Client: The target is a DUF4279 domain-containing protein from an unclassified Leptospira.

Target sequence: MLKKNPRTWATLVLQGKGLNPEQVSLQLGITADYTNDDKTINFENKPIQPRWQLNSKLSPDALYSDHLWDILKRIAPKRSELKELCNDYEAVFYTSIEFADWEVDGISIEPRLLLLLGDLGIRLEFLPWMEVN

Starting binder: DDLREIAERIKRELERFFRKLGIKVSVSIEQEEDEDDDDDDDPIWLVIVQFEHKGKPFEFDIRIEGDEDEAAPTALIDMHQAAREVRKYIAKSQ

Structure prediction before any mutation:
């Protein structure tokens, strides 16, 4: 079976000083896929900012925008609560796109999705995962 | 196996990152040891980073666990955030 899509993933992250991951899960009515809190320390033995994370459940072979919709649709019953959280904390979709070669299709993000991200105040970030050699 | 490949890739990227900073680094990969024979769980891999800056030693790790679909996004986010914290520390110590 020939694959036309690049390999992709997407993760919604809420993070920032004072964020309580358990409270975020309660407010959104959904269990996080990953959290850390201010008890986690960095290499300087300083607390990191708390983080709440929700991953797309789709295969890496799914369309890029479908990953974003998968997450947003699961939170949709709590859209107003999500908007409040995005105002109070940093909200980021971390994503990655891995192209195998020139024959793989590009990605497409429809205008409705871009408008929704803008309305919610969610930043979209592409994380490089490139290796030369 | 797939988790190990993620760990190897993170190791190479972090070695490149510290090389560009001119900082000597040691990056090792360890599989978490467990006395229980729990064959239902995927193994946990650690990418352990040790570096020294202006005479002070530092250490952190990137934990890679879960299935491949969960492990890669979290590990990549963790790697990028750790790199950002190292950059902030280096800039502050100038």
């Amino acid at each position: 079976m020939l694959k036309k899509n690049p390999r992709t993933w997407a993760t919604l992250v809420l993070q920032g000083k004072g964020l309580n991951p358990e409270q975020v899960s309660l407010q959104l009515g959904i269990t996080a896929d990953y959290t850390n809190d201010d008890k986690t320390i960095n290499f300087e033995n300083k607390p990191i900012q708390p983080r709440w994370q929700l991953n797309s459940k789709l295969s890496p072979d799914a369309l890029y925008s479908d990953h974003l919709w998968d997450i947003l649709k699961r939170i949709a019953p709590k859209r107003s609560e999500l908007k409040e959280l995005c105002n109070d904390y940093e909200a980021v979709f971390y994503t990655s796109i891995e192209f195998a070669d020139w024959e793989v299709d590009g990605i497409s993000i429809e205008p409705r999705l871009l408008l929704l991200l803008g309305d919610l105040g969610i930043r979209l970030e592409f994380l490089p995962w490139m290796e030369v050699n | 196996d797939d988790l190990r490949e993620i760990a190897e890739r993170i190791k190479r990227e972090l070695e490149r990152f510290f090389r560009k900073l001119g900082i000597k680094v040691s990056v090792s990969i360890e599989q978490e040891e467990d006395e229980d024979d729990d064959d239902d769980d995927d193994p946990i891999w650690l990418v352990i980073v040790q570096f020294e800056h202006k005479g002070k030693p530092f250490e952190f790790d990137i934990r890679i666990e879960g299935d491949e679909d969960e492990a890669a996004p979290t590990a990549l986010i963790d790697m990028h955030q750790a790199a950002r914290e190292v950059r902030k520390y280096i800039a502050k110590s100038q």

Consultant: All the structures and binding outcomes here are computed, and none has been measured experimentally.

Client: In the first round, do the binder mutations Arg16 to Leu, Phe51 to Tyr and Arg84 to Phe strengthen, weaken or preserve binding?

Consultant: They weaken it, by this estimate, so the starting design remains the reference, the best so far. Phe84, on the binder's second helix, cannot keep arginine's salt bridge to target Glu125. Tyr51, on the second strand, loses its packing against target Phe43, and Leu16 gives up a faint contact with the target's tail. The binder also shifts, making blame hard to assign.

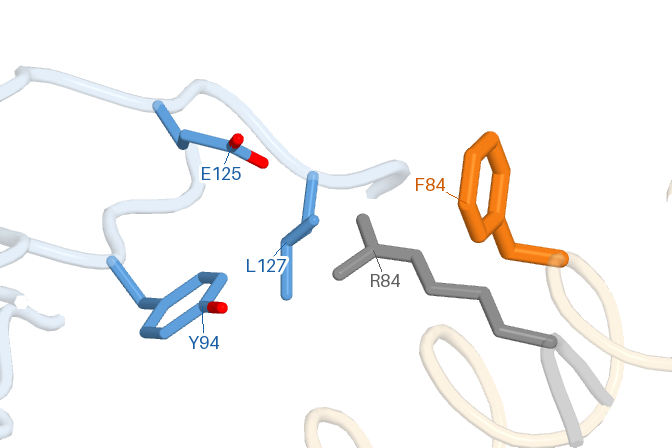
Arg84 to Phe near target Tyr94, Glu125 and Leu127, with the old side chain gray, the new one orange and target residues blue. Each close-up shows one of several predicted models, with close polar atoms joined by dashes; only those that persist from model to model count as bonds in the text.

Client: Following Arg9 to Tyr, Glu70 to Asp and Asp78 to Glu, how does the binder compare?

Consultant: It is predicted to bind comparably, and the reference stays. On the first helix, Tyr9 exchanges a salt bridge to target Glu98 and contacts with Trp129 for packing on Met130. Asp70 hydrogen-bonds to target Asn55, while the longer Glu78 keeps the salt bridge to target Arg51 and reaches Tyr34. Gains and losses may cancel.

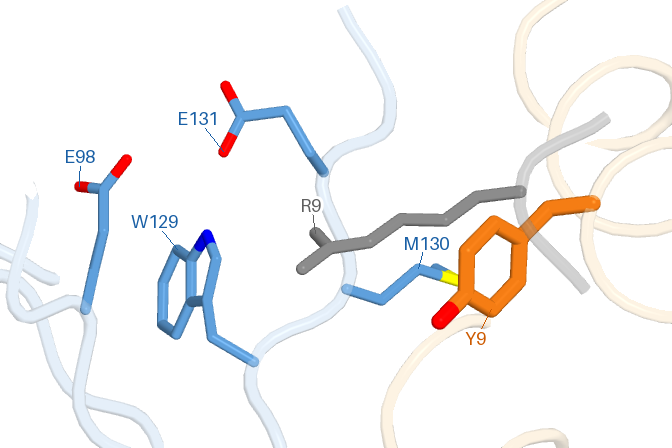
Arg9 to Tyr beside target Glu98, Trp129 and Met130.

Client: Weaker or stronger: the binder with Glu70 to Asp and Ile77 to Met?

Consultant: Weaker, in the prediction. Ile77, midway along the second helix, rests on Thr11 and Tyr94 of the target's sheet. The flexible methionine keeps Tyr94 but moves from Thr11 to Val13. Asp70 gains a salt bridge to target Lys57 and was tolerated last round, so I suspect the methionine.

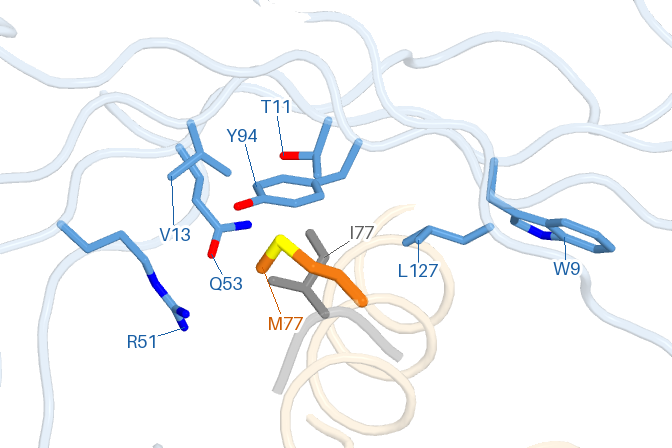
Ile77 to Met among target Thr11, Val13 and Tyr94.

Client: What is your estimate for Ile77 to Trp with Val86 to Asn?

Consultant: Predicted binding weakens greatly, with no reliable placement of the binder. Tryptophan may be too bulky for isoleucine's place against the sheet, and asparagine puts a polar group where valine touched target Phe43. Either could be responsible.

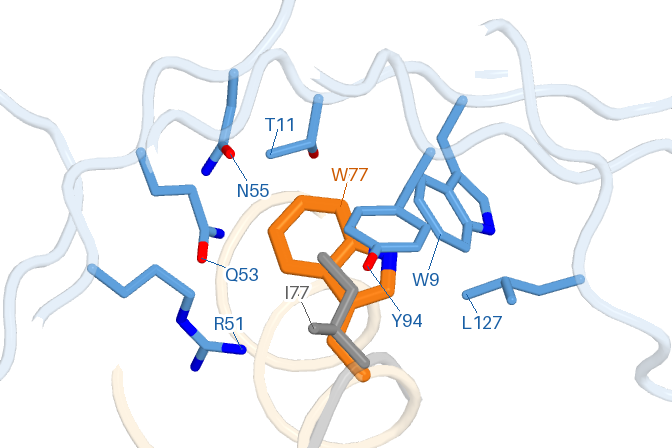
Ile77 to Trp laid onto the earlier pose, near target Thr11 and Tyr94.

Client: How does the binder compare after Arg9 to Tyr, Met79 to Tyr and Gln81 to His?

Consultant: Similarly, as modelled, so the reference is unchanged. Tyr9 again settles on target Met130, while Tyr79 loses methionine's contact with target Trp129. His81 keeps glutamine's hydrogen bond to target Gln15 and swaps Arg51 for Tyr94, suggesting that another polar side chain can serve there.

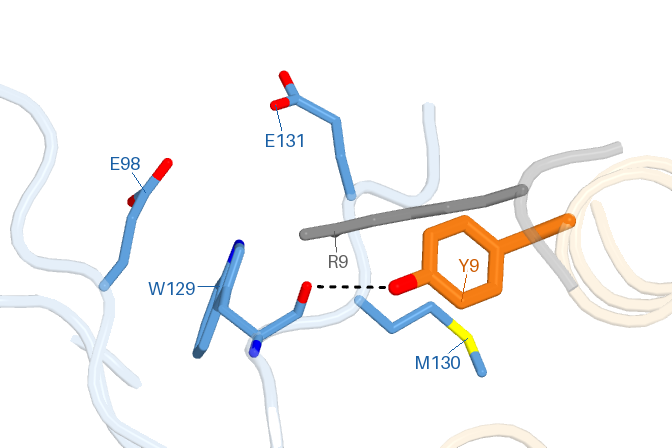
Arg9 to Tyr with target Glu98, Trp129 and Met130.

Client: Weaker or stronger with Glu85 to Gln, Tyr89 to Phe and Lys92 to Arg?

Consultant: Stronger, by prediction, and this becomes the reference. All three lie toward the end of the second helix, facing a target loop. Lys92 only grazed target Glu44, whereas Arg92 forms a salt bridge with it, despite nearby Lys46. Phe89 keeps tyrosine's packing on target Phe43 and Glu44, and Gln85 sheds a negative charge while loosening its contact with Phe43. The salt bridge is a plausible contributor, but it is not tested alone.

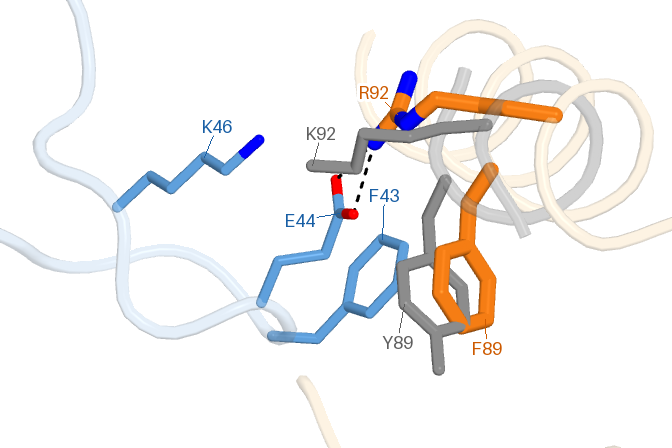
Tyr89 to Phe and Lys92 to Arg beside target Phe43, Glu44 and Lys46.

Client: Do Arg12 to His, Glu70 to Gln and Arg84 to Asn strengthen, weaken or preserve binding?

Consultant: They preserve it, by this estimate, and are not kept. Gln70 removes a negative charge near target Asp33 and hydrogen-bonds to Asn55. His12 loses a marginal contact with target Glu131, and Asn84 loses the salt bridge to Glu125. Either that bridge is dispensable or Gln70 compensates.

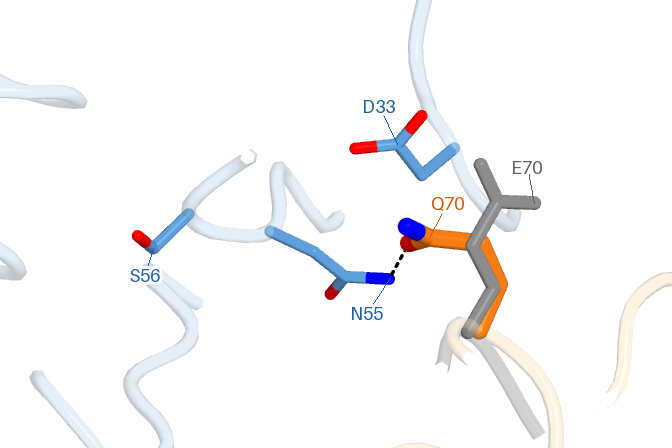
Glu70 to Gln near target Asp33 and Asn55.

Client: Following Arg12 to Lys, Glu59 to Tyr and Phe89 to Ile, how does it compare with the reference?

Consultant: It is expected to bind worse. Ile89 still touches target Phe43 but no longer Glu44, perhaps because a branched side chain covers less of the loop than a ring. Tyr59, on the third strand, only brushes that loop, and Lys12 makes no lasting contact. The binder shifts too, and Gln81 loses its hydrogen bond to target Arg51.

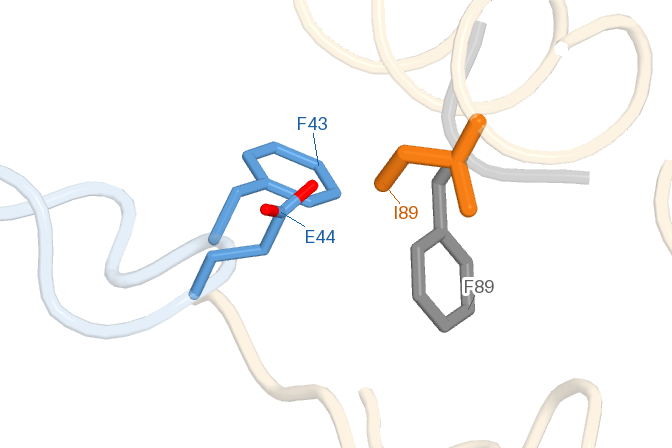
Phe89 to Ile beside target Phe43 and Glu44.

Client: Weaker or stronger with Arg16 to Lys, Gln81 to Ile and Phe89 to Met?

Consultant: Weaker, as computed. Isoleucine cannot make Gln81's hydrogen bonds to target Gln15, Arg51 and Tyr94, which may leave those polar groups poorly satisfied. Lys16 loses only slight contacts. Met89 retains both of phenylalanine's partners, so the contacts point more toward position 81.

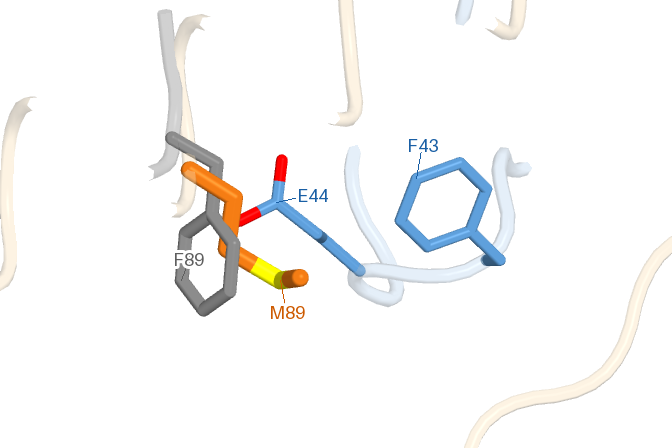
Phe89 to Met beside target Phe43 and Glu44.

Client: What do you estimate for Arg84 to Lys with Phe89 to Ser?

Consultant: Predicted binding weakens. Lys84 keeps the charge but hardly reaches target Glu125. Ser89 touches target Phe43 and hydrogen-bonds to Glu44, yet offers little nonpolar surface. Since the bridge at 84 was lost earlier without a net cost, the missing ring seems the likelier cause.

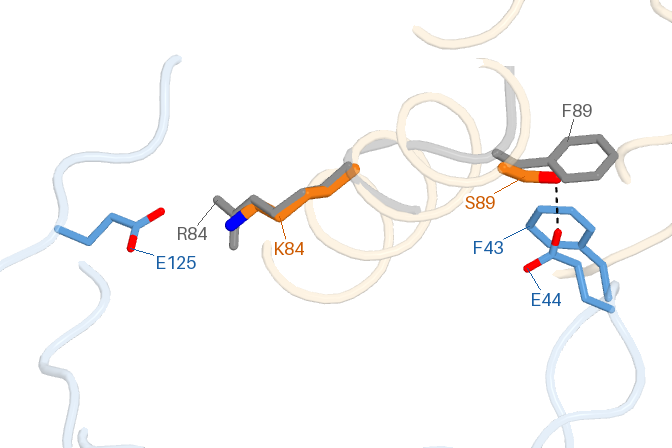
Phe89 to Ser and Arg84 to Lys with target Phe43, Glu44 and Glu125.

Client: How does the binder compare following Asp69 to Val and Gln85 to Tyr?

Consultant: It is predicted to bind far worse, and has no dependable bound arrangement. Asp69 only skimmed target Pro60, and Gln85 skimmed target Asn42 and Phe43. Tyrosine might crowd that loop, or valine might disturb the start of the second helix, but such light contacts don't explain so large a loss.

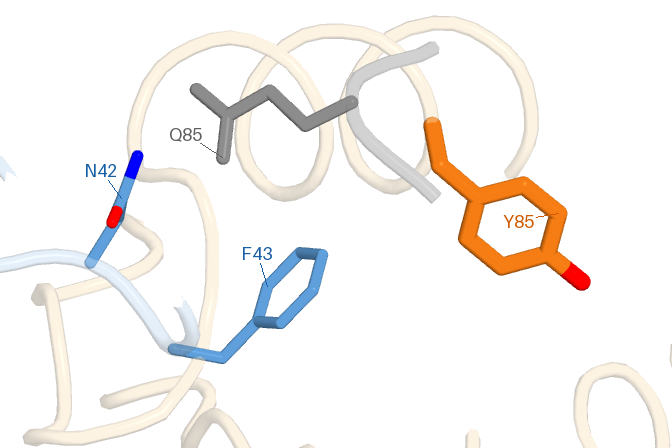
Gln85 to Tyr laid onto the earlier pose, beside target Asn42 and Phe43.

Client: Weaker or stronger with Arg9 to Ala and Leu76 to Ala?

Consultant: Stronger, in the prediction, and both mutations carry forward. Both residues lose target Trp129, and position 9 also loses its salt bridge to Glu98. Instead, Ala9 packs against target Met130 and Val132, while Ala76 retains target Trp9. Binder Ile6 and Ile10 gain contacts with the target's tail, and Arg12 hydrogen-bonds to its backbone at Glu131. Smaller side chains may let the tail lie closer to the first helix.

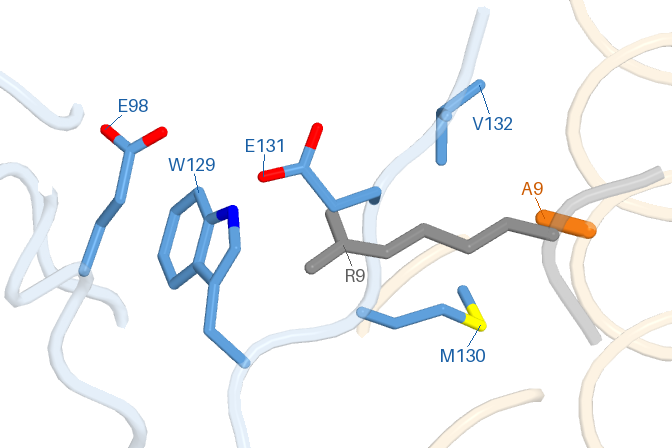
Arg9 to Ala with target Glu98, Trp129, Met130 and Val132.

Client: Do Ala72 to Tyr and Pro73 to Arg strengthen, weaken or preserve binding?

Consultant: They strengthen it, by this estimate, giving a new reference. Early in the second helix, Ala72 scarcely reached target Met130. Tyrosine packs against target Trp9, Met130 and Val132 and hydrogen-bonds to the Met130 backbone. Arg73 keeps proline's contact with Trp9, adds target Asn55, and hydrogen-bonds to Thr11 and the Ala10 backbone. Both appear to fill unused space, though their shares cannot be separated.

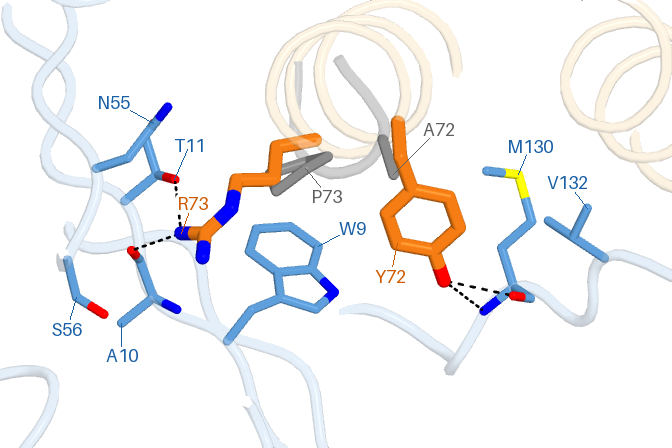
Pro73 to Arg and Ala72 to Tyr among target Trp9, Ala10, Thr11, Asn55, Met130 and Val132.

Client: Following Glu5 to Lys and Glu59 to Ser, how does it compare?

Consultant: Modelled binding is comparable, so the reference stands. Lys5 leans on target Asn133, which glutamate only brushed, and position 59 stays at the fringe of target Phe43. Both seem too peripheral for these charge changes to matter much.

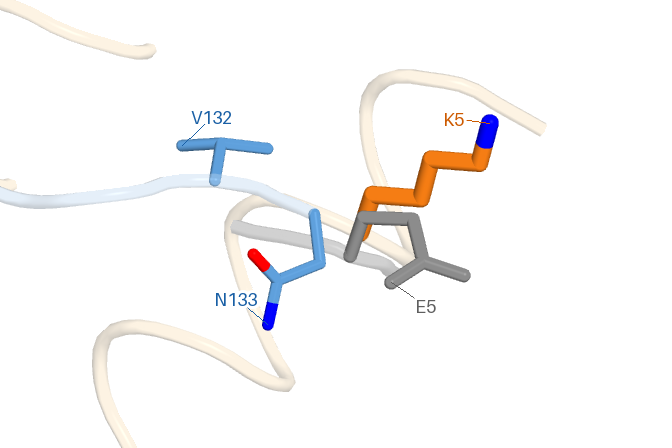
Glu5 to Lys beside target Val132 and Asn133.

Client: Weaker or stronger with Gln85 to Asn and Val86 to Asn?

Consultant: Weaker, by prediction. Position 85 remains marginal, but Asn86 loses valine's packing on target Phe43, and binder Phe51 loses that ring too. A polar residue probably disrupts the nonpolar cluster around it, consistent with the earlier Asn86 variant.

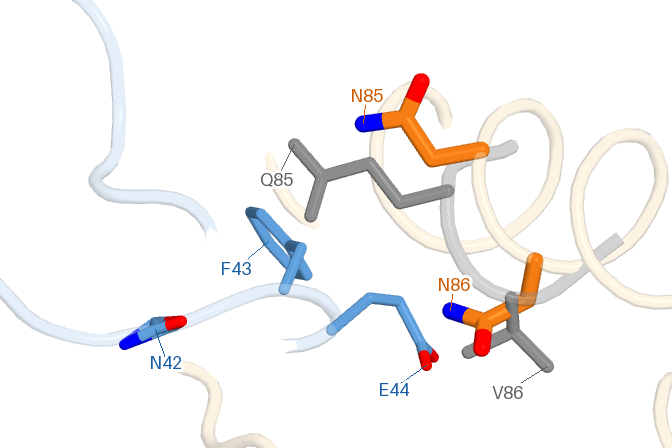
Val86 to Asn and Gln85 to Asn near target Asn42, Phe43 and Glu44.

Client: And your estimate for Phe58 to Arg with Ile77 to Leu?

Consultant: Predicted binding weakens. Arg58, on the third strand, still touches target Phe43 and hydrogen-bonds to its backbone, but brings charge into that nonpolar cluster. Leu77 keeps target Arg51 and Tyr94 while losing Trp9 and Thr11. As with methionine, the loss of Thr11 suggests that isoleucine's shape fits better, though Arg58 may share the blame.

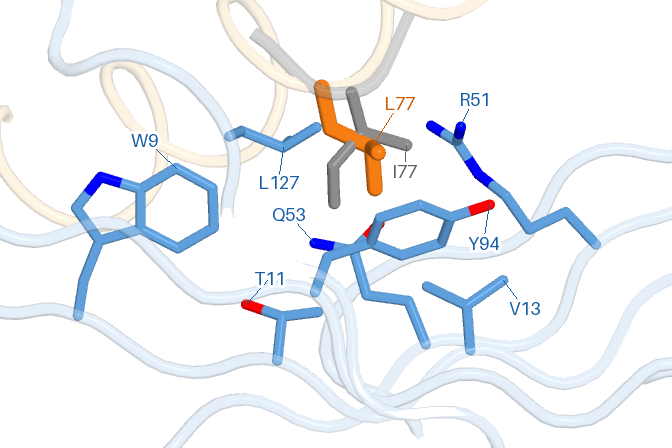
Ile77 to Leu among target Trp9, Thr11, Arg51 and Tyr94.

Client: Which design is best overall?

Consultant: The one combining Arg9 to Ala, Ala72 to Tyr, Pro73 to Arg, Leu76 to Ala, Glu85 to Gln, Tyr89 to Phe and Lys92 to Arg. It is predicted to bind far better than the start, with a confidently modelled interface.

Final binder: DDLREIAEAIKRELERFFRKLGIKVSVSIEQEEDEDDDDDDDPIWLVIVQFEHKGKPFEFDIRIEGDEDEAYRTAAIDMHQAARQVRKFIARSQ

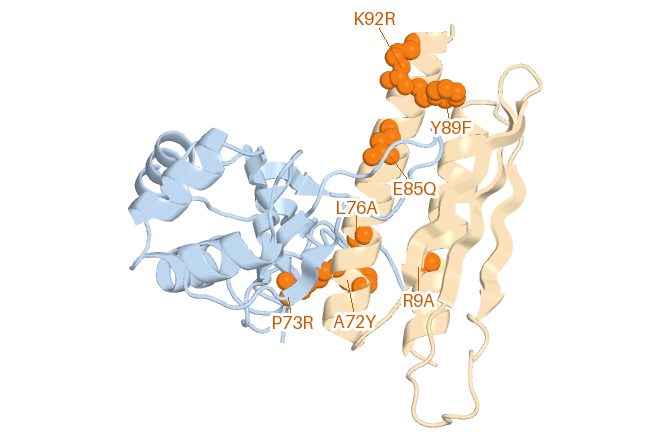
The final complex, with the target pale blue, the binder pale orange and side chains that differ from the start as orange spheres.

Client: What does this target want from a binder?

Consultant: The predictions favor a helix laid across the target's sheet, with Ile77 against Thr11 and Tyr94 and polar side chains at 74, 78 and 81 meeting target Gln53, Arg51 and Gln15. At one end, they favor nonpolar Phe51, Phe58, Phe60, Val86 and Phe89 around target Phe43, with Arg92 pairing with Glu44. At the other, they favor small residues at 9 and 76, with aromatic Tyr72 and long, hydrogen-bonding Arg73 engaging target Trp9, the tail and the nearby strand.

Most mutations came in groups, so the warnings are inferences. The predictions argue against replacing Ile77, putting polar residues at 58 or 86, removing the ring at 89, making 81 nonpolar, or combining Val69 with Tyr85.